Side-chain replacements in a minibinder against a SpoIIAA-like protein

A phenylalanine, with its broad aromatic ring, stands at the head of a largely hydrophobic helix in our target, a SpoIIAA-like protein from Stigmatella. We take a 74-residue minibinder and compare each variant with the template, meaning the best design so far. All structures and outcomes here are computed predictions, untested by experiment.

Target sequence: METEWSFGPHSLSFEAPDTAKFVLRGPLEHAEMLAIRAQLEELRNRQGPLYLLGDVRQSTGYSLESRQAIGAEKERVPYTAVAFFGASFTMKTVSNMILRANSILGRSTGTQAVFMDTEEEARAWLAAQRAKSSSE

Starting binder: DDDEDDEDSEEDEEKAKKLAEILKEYYNKGKLSPEDERYLERYMKNISPRIAKRAVEIFEEENGKDLFSYLIRN

Co-folded model of the target and the binder:
Amino acid sequence: METEWSFGPHSLSFEAPDTAKFVLRGPLEHAEMLAIRAQLEELRNRQGPLYLLGDVRQSTGYSLESRQAIGAEKERVPYTAVAFFGASFTMKTVSNMILRANSILGRSTGTQAVFMDTEEEARAWLAAQRAKSSSE
Amino acid sequence: DDDEDDEDSEEDEEKAKKLAEILKEYYNKGKLSPEDERYLERYMKNISPRIAKRAVEIFEEENGKDLFSYLIRN
């Protein structure tokens, strides 16, 4: 079936067997977020656990914080882990501080999230997350 | 685990309040002023886990638990 989708200026692509790559361009509207989430749920239902790779080099502001915090809830999400890359220094620093604070406060959920500088780093981190899941 | 100095709680409180203000600015605007970016850059190298925890607690007291609710809604 199709392995690439567009949601306004944003795109999603599936990389077999378990990776969904998401590219953000500009702000992410809530309707677009809901549509992307629905597509990810369909992918998870057909392919099993998903690992998200987020390219945020062209994203600005608000929407990245939204995705980062999804893992702090105990509600279901359509993915096991997400790694973003290409965020500005400020976005990466604030996001990582919030993630660390939530871990210290004991709010870790089943979904892990991280911000990296490069795609290579993000993919390496996801590979490590896969290894942890396989050992369970 | 913790290797921070507990004797400096007054300075730690001031730092935590500043970080909470930075979190609020970023939460509301999606970006920071150059001065606040410089503060994060300097402070990131020496931030203790307790200060990070305290900053999030202060932020949540002002906004309730909206940090998590806000991020879930969007």

The phenylalanine is target F89. The starting binder has no reliable placement on the target, so its residues have no known partners.

We begin with L19F in binder helix 1 and P49I in helix 3. Predicted binding is essentially unchanged, and we keep the template. The added hydrophobic bulk leaves the placement unresolved.

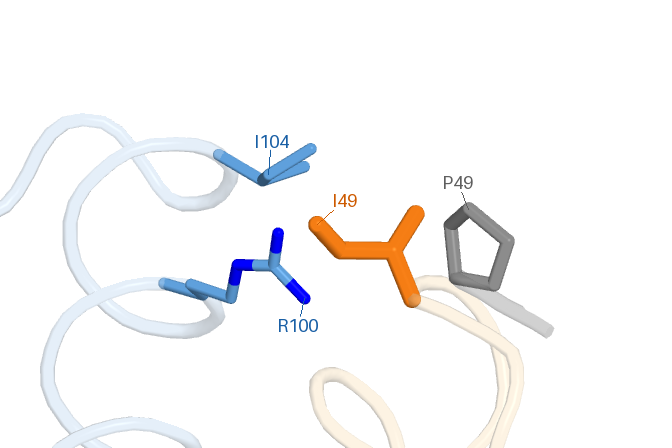
Binder P49I near target R100 and I104, with the old side chain gray, the new one orange and target residues blue. Each close-up shows one of several predicted models, with close polar atoms joined by dashes; only those that persist from model to model count as bonds in the text.

E41D shortens an acid in helix 2, while V56W puts a large ring in helix 3. Predicted binding is weaker, with no dependable contacts to explain why.

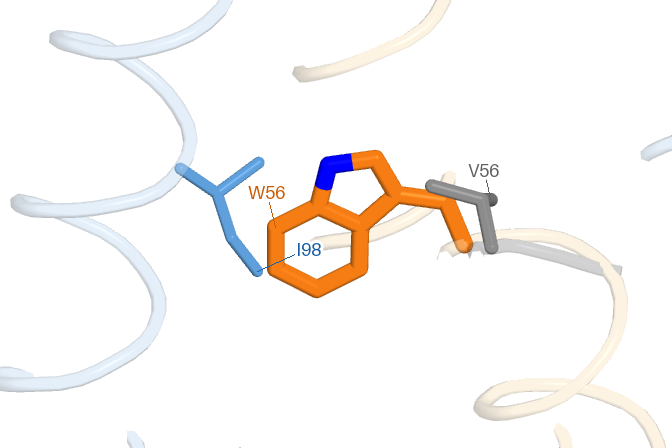
Binder V56W near target I98, with the old binder overlaid on the new pose.

P49I returns, paired with Y70I in the binder's tail, its C-terminal loop. Predicted binding stays about level, and the placement remains uncertain.

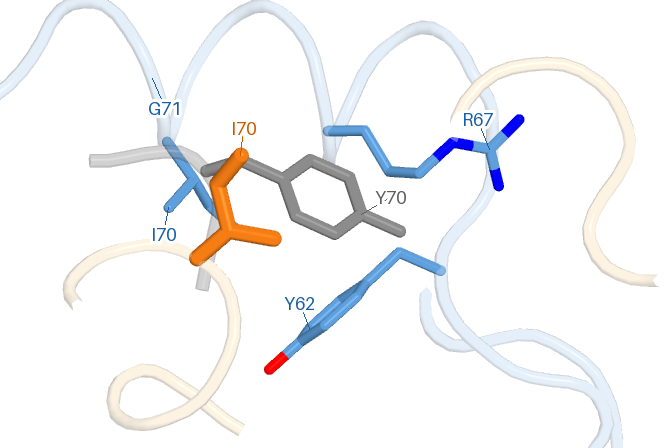
Overlay of binder Y70I near target Y62, R67, I70 and G71.

In helix 3, K53I removes a charge and V56E introduces one. The pair weakens predicted binding, again without a trustworthy interface to interpret.

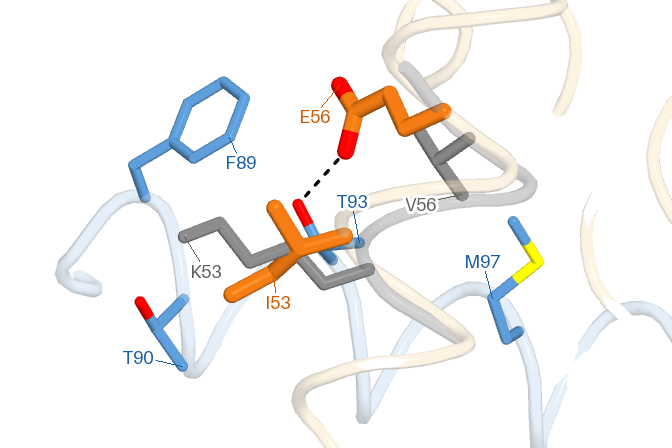
Overlay of binder K53I and V56E near target F89, T90, T93 and M97.

Y26D trades a ring for an acid in helix 1, and L71Y adds a ring to the tail. This variant is predicted to bind more weakly, and its placement is too uncertain to suggest a cause.

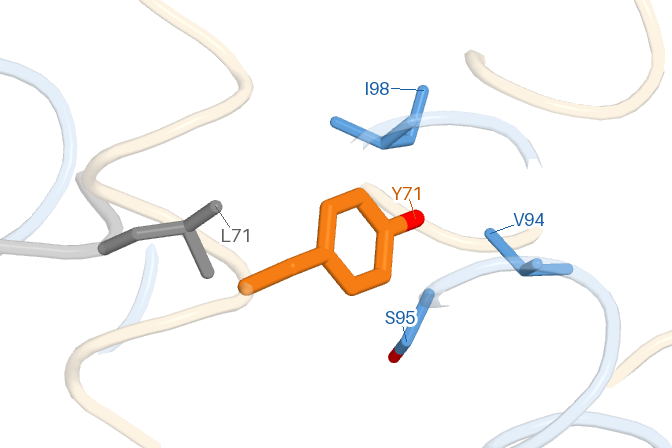
Overlay of binder L71Y near target V94, S95 and I98.

L23D makes a hydrophobic position in helix 1 acidic, while F68Y adds a hydroxyl in the tail. Predicted binding weakens, and the binder still has no settled site.

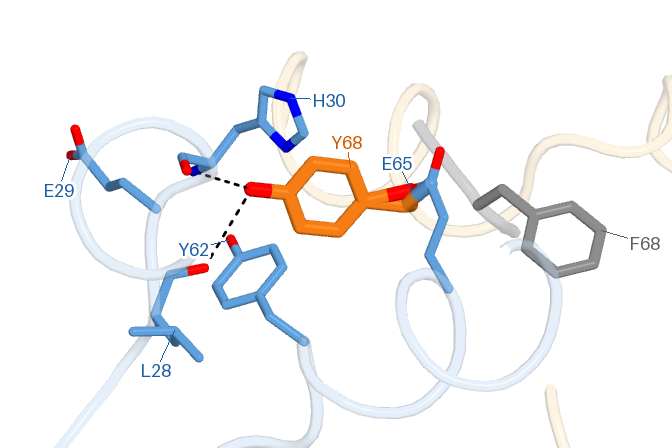
Overlay of binder F68Y near target L28, H30 and Y62.

F68A and R73G strip two large side chains from the tail. Predicted binding is stronger, and this variant becomes the template. A credible placement emerges, with binder A68 grazing target N102 and binder G73 brushing target Y62, I70 and Y79. One or both original side chains may have kept the tail from lying against the target.

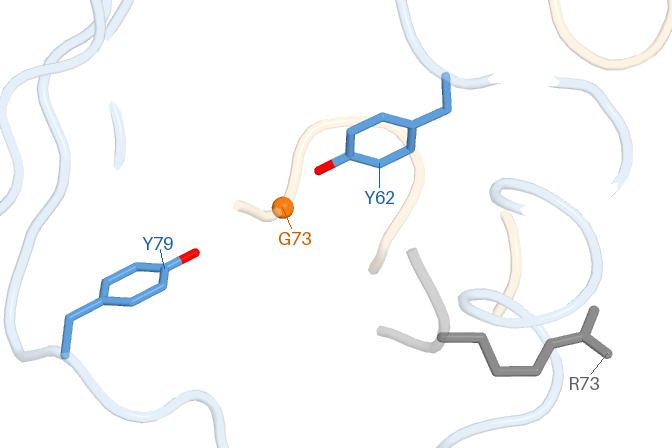
Overlay of binder R73G near target Y62 and Y79.

L40P replaces a helix 2 leucine that rests on target F89 and T93, and S69A changes a tail serine with no consistent partner. The result is weaker predicted binding, and the placement becomes uncertain again. Proline may disrupt the helix while removing a hydrophobic contact, though S69A could contribute.

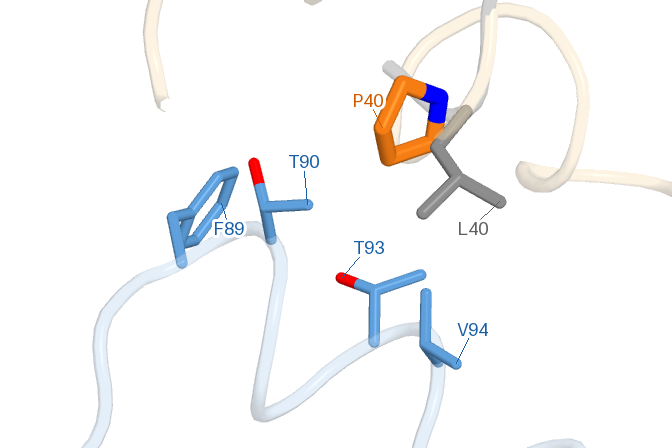
Binder L40P near target F89, T90, T93 and V94.

L71V shortens a tail leucine that lies against target I98. Predicted binding strengthens, so the replacement enters the template. The valine nestles among target S95, I98, L99 and F115, while binder Y70 gains contact with target I98 and a backbone hydrogen bond to target Y62. The smaller side chain probably fits deeper into this mostly hydrophobic pocket, drawing its neighbor in too.

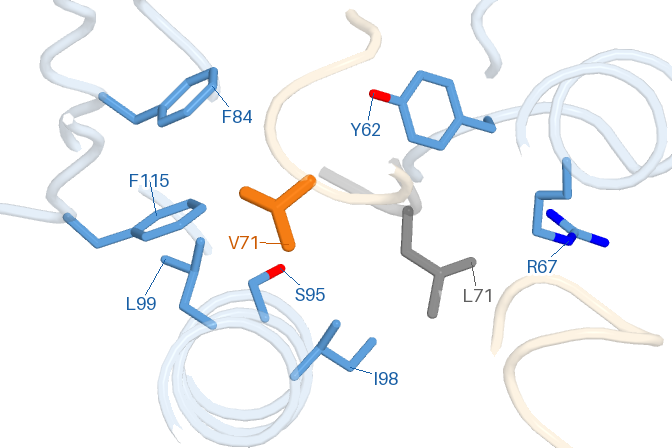
Binder L71V among target S95, I98, L99 and F115.

Y27A removes a helix 1 ring that leans on and hydrogen-bonds to target R67. With it, G73I enlarges a tail glycine that has a backbone hydrogen bond to target R37. Predicted binding is weaker. Binder A27 keeps only its backbone bond, binder I73 just skims target Y62 and F84, and binder L67 and A68 lose their backbone bonds to target N102. These losses apparently outweigh gains such as a salt bridge from binder D66 to target R107.

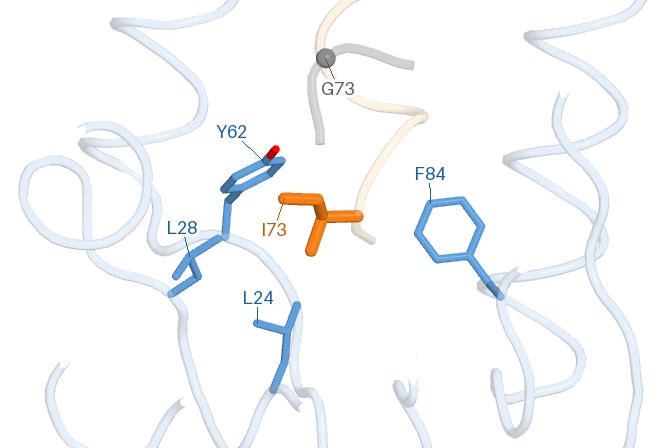
Overlay of binder G73I near target L24, L28, Y62 and F84.

Y70R replaces a tail tyrosine that lies against target Y62, R67 and I98, with a backbone bond to the first. Predicted binding is much weaker. The arginine only grazes target I70 and G71, the tail's backbone bonds to target N102 disappear, and binder L40 leaves target F89. A flexible positive side chain is probably a poor substitute for a ring between hydrophobic residues and another arginine.

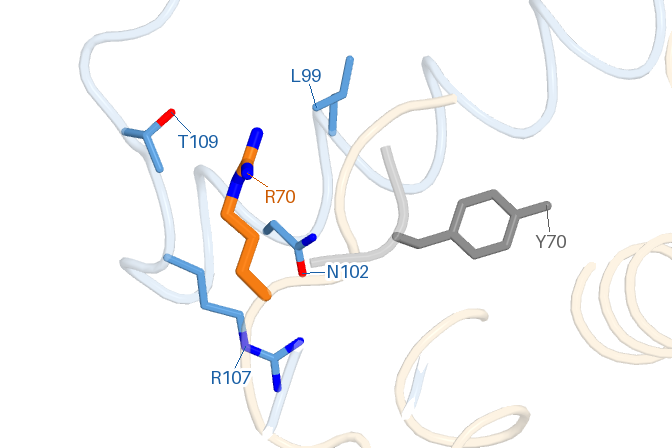
Overlay of binder Y70R with target L99, N102, R107 and T109.

A68L and S69H enlarge two tail residues. The alanine touches target R107 and has a backbone bond to target N102, while the serine hardly reaches target I70. Together they weaken predicted binding. The leucine meets target N102 and T109 and the histidine meets target K74, but backbone bonds to target N102, and from binder N74 to target Y62, are lost. The new packing seems not to repay that cost.

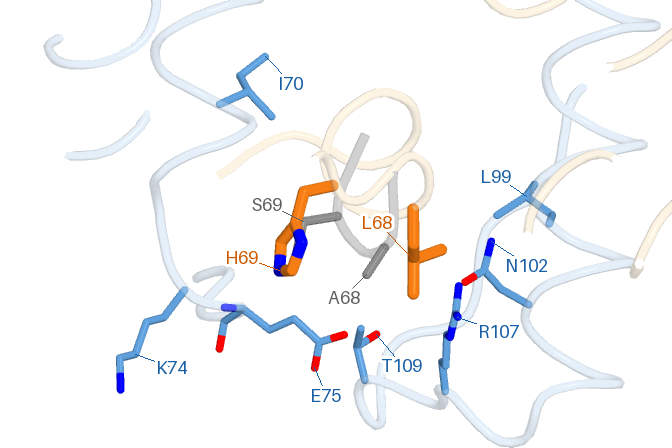
Binder A68L and S69H near target K74, N102, R107 and T109.

L32A trims a leucine that rests on target T90 from the loop after helix 1. Weaker predicted binding follows. Alanine scarcely reaches the threonine, which suggests that leucine's length matters more than the contacts gained elsewhere.

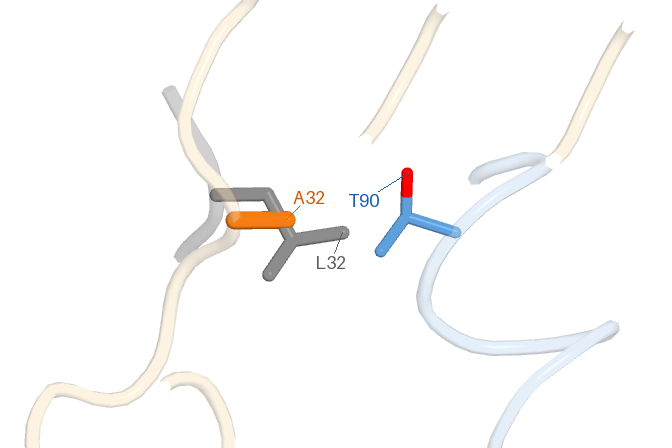
Binder L32A beside target T90.

E37Q and E41D alter two helix 2 glutamates, the first hydrogen-bonded to target T90 and the second lying against target F89. Predicted binding comes out weaker. Both interactions persist, so the contacts do not explain the result.

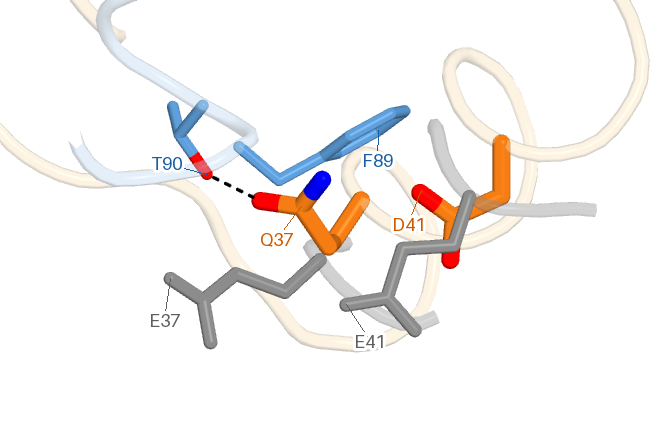
Binder E37Q and E41D beside target F89 and T90.

P49Y replaces the helix 3 proline that sits against target R100 and I104. The variant is predicted to bind far more weakly. Tyrosine keeps both partners, yet binder L40 loses target F89 and the tail loses its backbone bonds to target N102. In a binder that now has a defined seat, the larger ring may push distant contacts out of register.

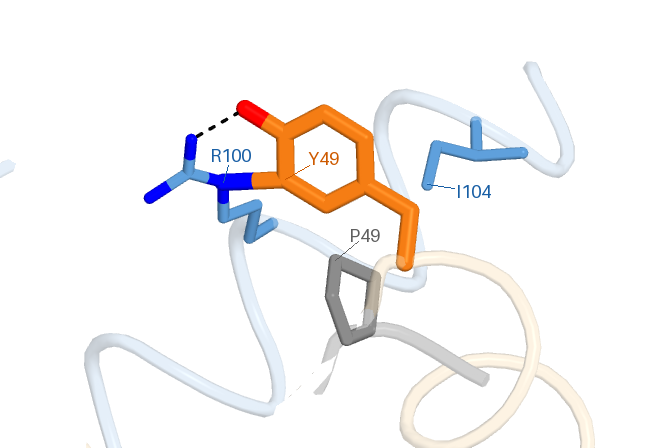
Binder P49Y beside target R100 and I104.

A68K and S69F revisit the tail alanine beside target N102 and R107 and the serine that grazes target I70. Predicted binding is stronger, and both replacements pass into the template. The lysine keeps the backbone bond to target N102, lies along target R107 and T109, and hydrogen-bonds to the backbone of target S108. The phenylalanine covers target K74, E75 and T109, although binder Y70 stops packing against target Y62. Unlike leucine and histidine, this pair adds contacts while preserving the bonds to target N102, which may explain the difference.

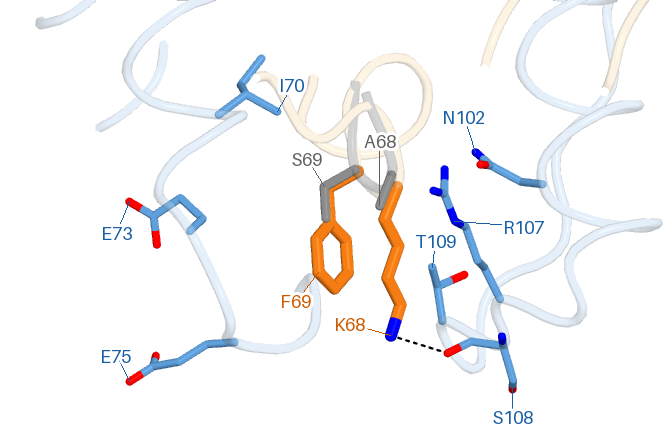
Binder A68K and S69F near target E75, N102, R107, S108 and T109.

A52V enlarges a helix 3 alanine in light contact with target M97, R100 and A101, and V71I extends the valine held by target S95, I98, L99 and F115. Predicted binding becomes much weaker. Binder V52 meets target M97 and A101, but the binder shifts, moving the isoleucine over to target Y79, V82 and F84. Binder K68 loses target N102, R107 and T109. The pocket may be too tight for isoleucine, though either replacement could drive the shift.

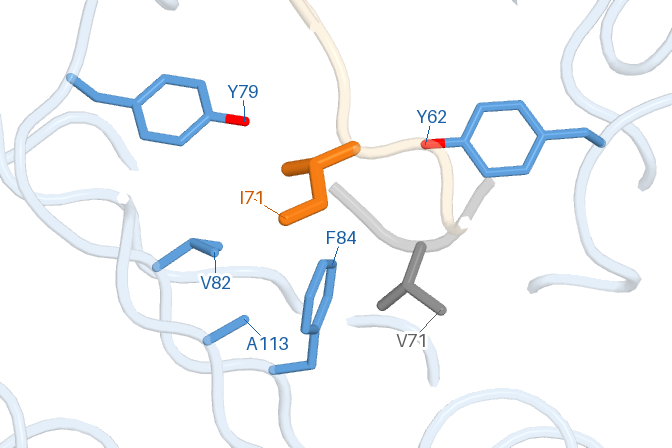
Overlay of binder V71I near target Y62, Y79, V82 and F84.

Y27W enlarges the ring on target R67, while P49A replaces the proline on target R100 and I104. This combination gives weaker predicted binding. Tryptophan keeps its hold on target R67 and adds target I70, whereas alanine retains only target I104. Binder V71 also loses target S95, I98 and L99, so a loosened pocket is a plausible cause.

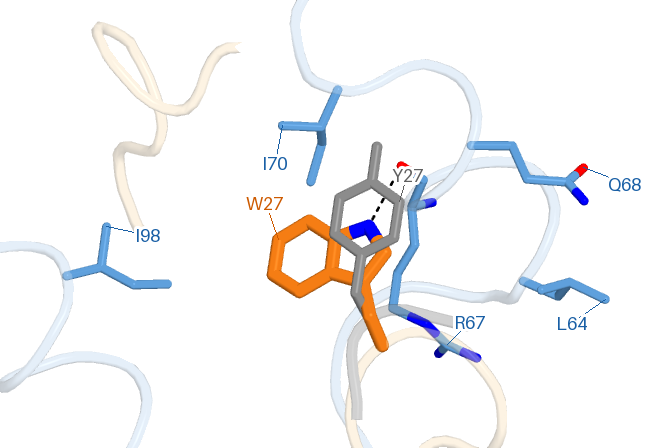
Binder Y27W near target L64, R67, Q68 and I70.

E41R reverses the charge of the helix 2 residue against target F89, and N46S shortens a loop residue with no regular partner. Predicted binding is stronger, and both are kept. The arginine still lies on target F89, and the serine still has no lasting contact. Binder E37 now also touches that ring, and binder I47 gains a backbone bond to target R100. A long side chain at binder position 41 may suit the ring, consistent with the weaker predictions for both variants containing aspartate, but neither replacement is tested alone.

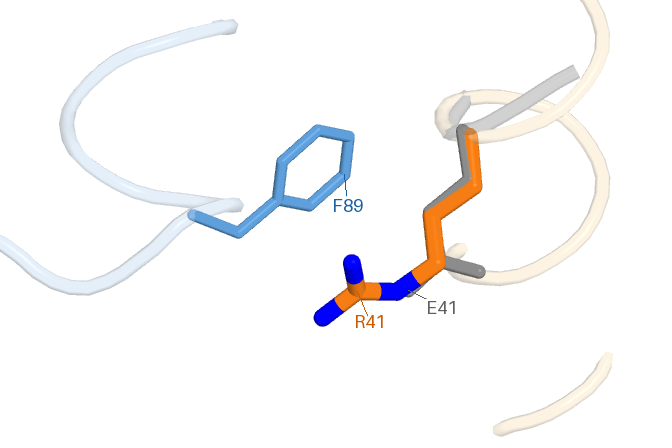
Binder E41R beside target F89.

This template is the best design overall, with far stronger predicted binding than the start. It carries E41R, N46S, F68K, S69F, L71V and R73G.

Final binder: DDDEDDEDSEEDEEKAKKLAEILKEYYNKGKLSPEDERYLRRYMKSISPRIAKRAVEIFEEENGKDLKFYVIGN

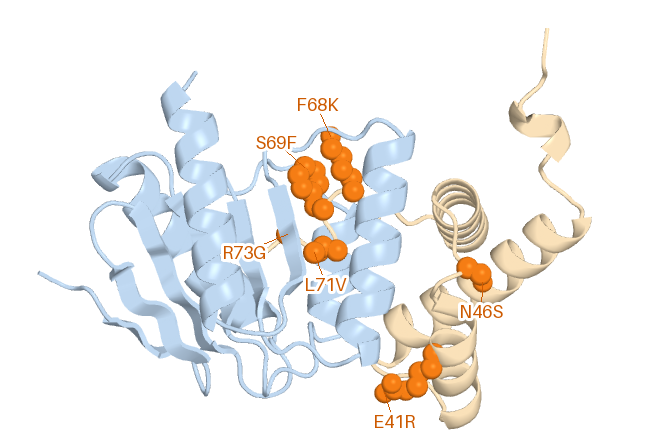
The final complex, with the target pale blue, the binder pale orange and side chains that differ from the start as orange spheres.

The predictions favor a binder that covers the target helix from F89 to L105 and lays its tail alongside. In the tail, they favor a compact valine at binder position 71 for the pocket around target I98, L99 and F115, tyrosine at binder position 70, and lysine and phenylalanine together at binder positions 68 and 69. Glycine at binder position 73 accompanies every gain, though its own effect is never isolated. The tail's backbone bonds to target N102 appear worth protecting, since they vanish in several variants with weaker predicted binding.

Elsewhere, the favored binder places leucines L32 and L40 and the long polar side chains of E37 and R41 around target F89 and T90. It keeps its Y27 ring on target R67 and its compact P49 against target R100 and I104. The predictions argue against arginine at binder position 70, a large ring at 49 and a trimmed side chain at 32, and more tentatively against proline within helix 2 or anything larger than valine at 71.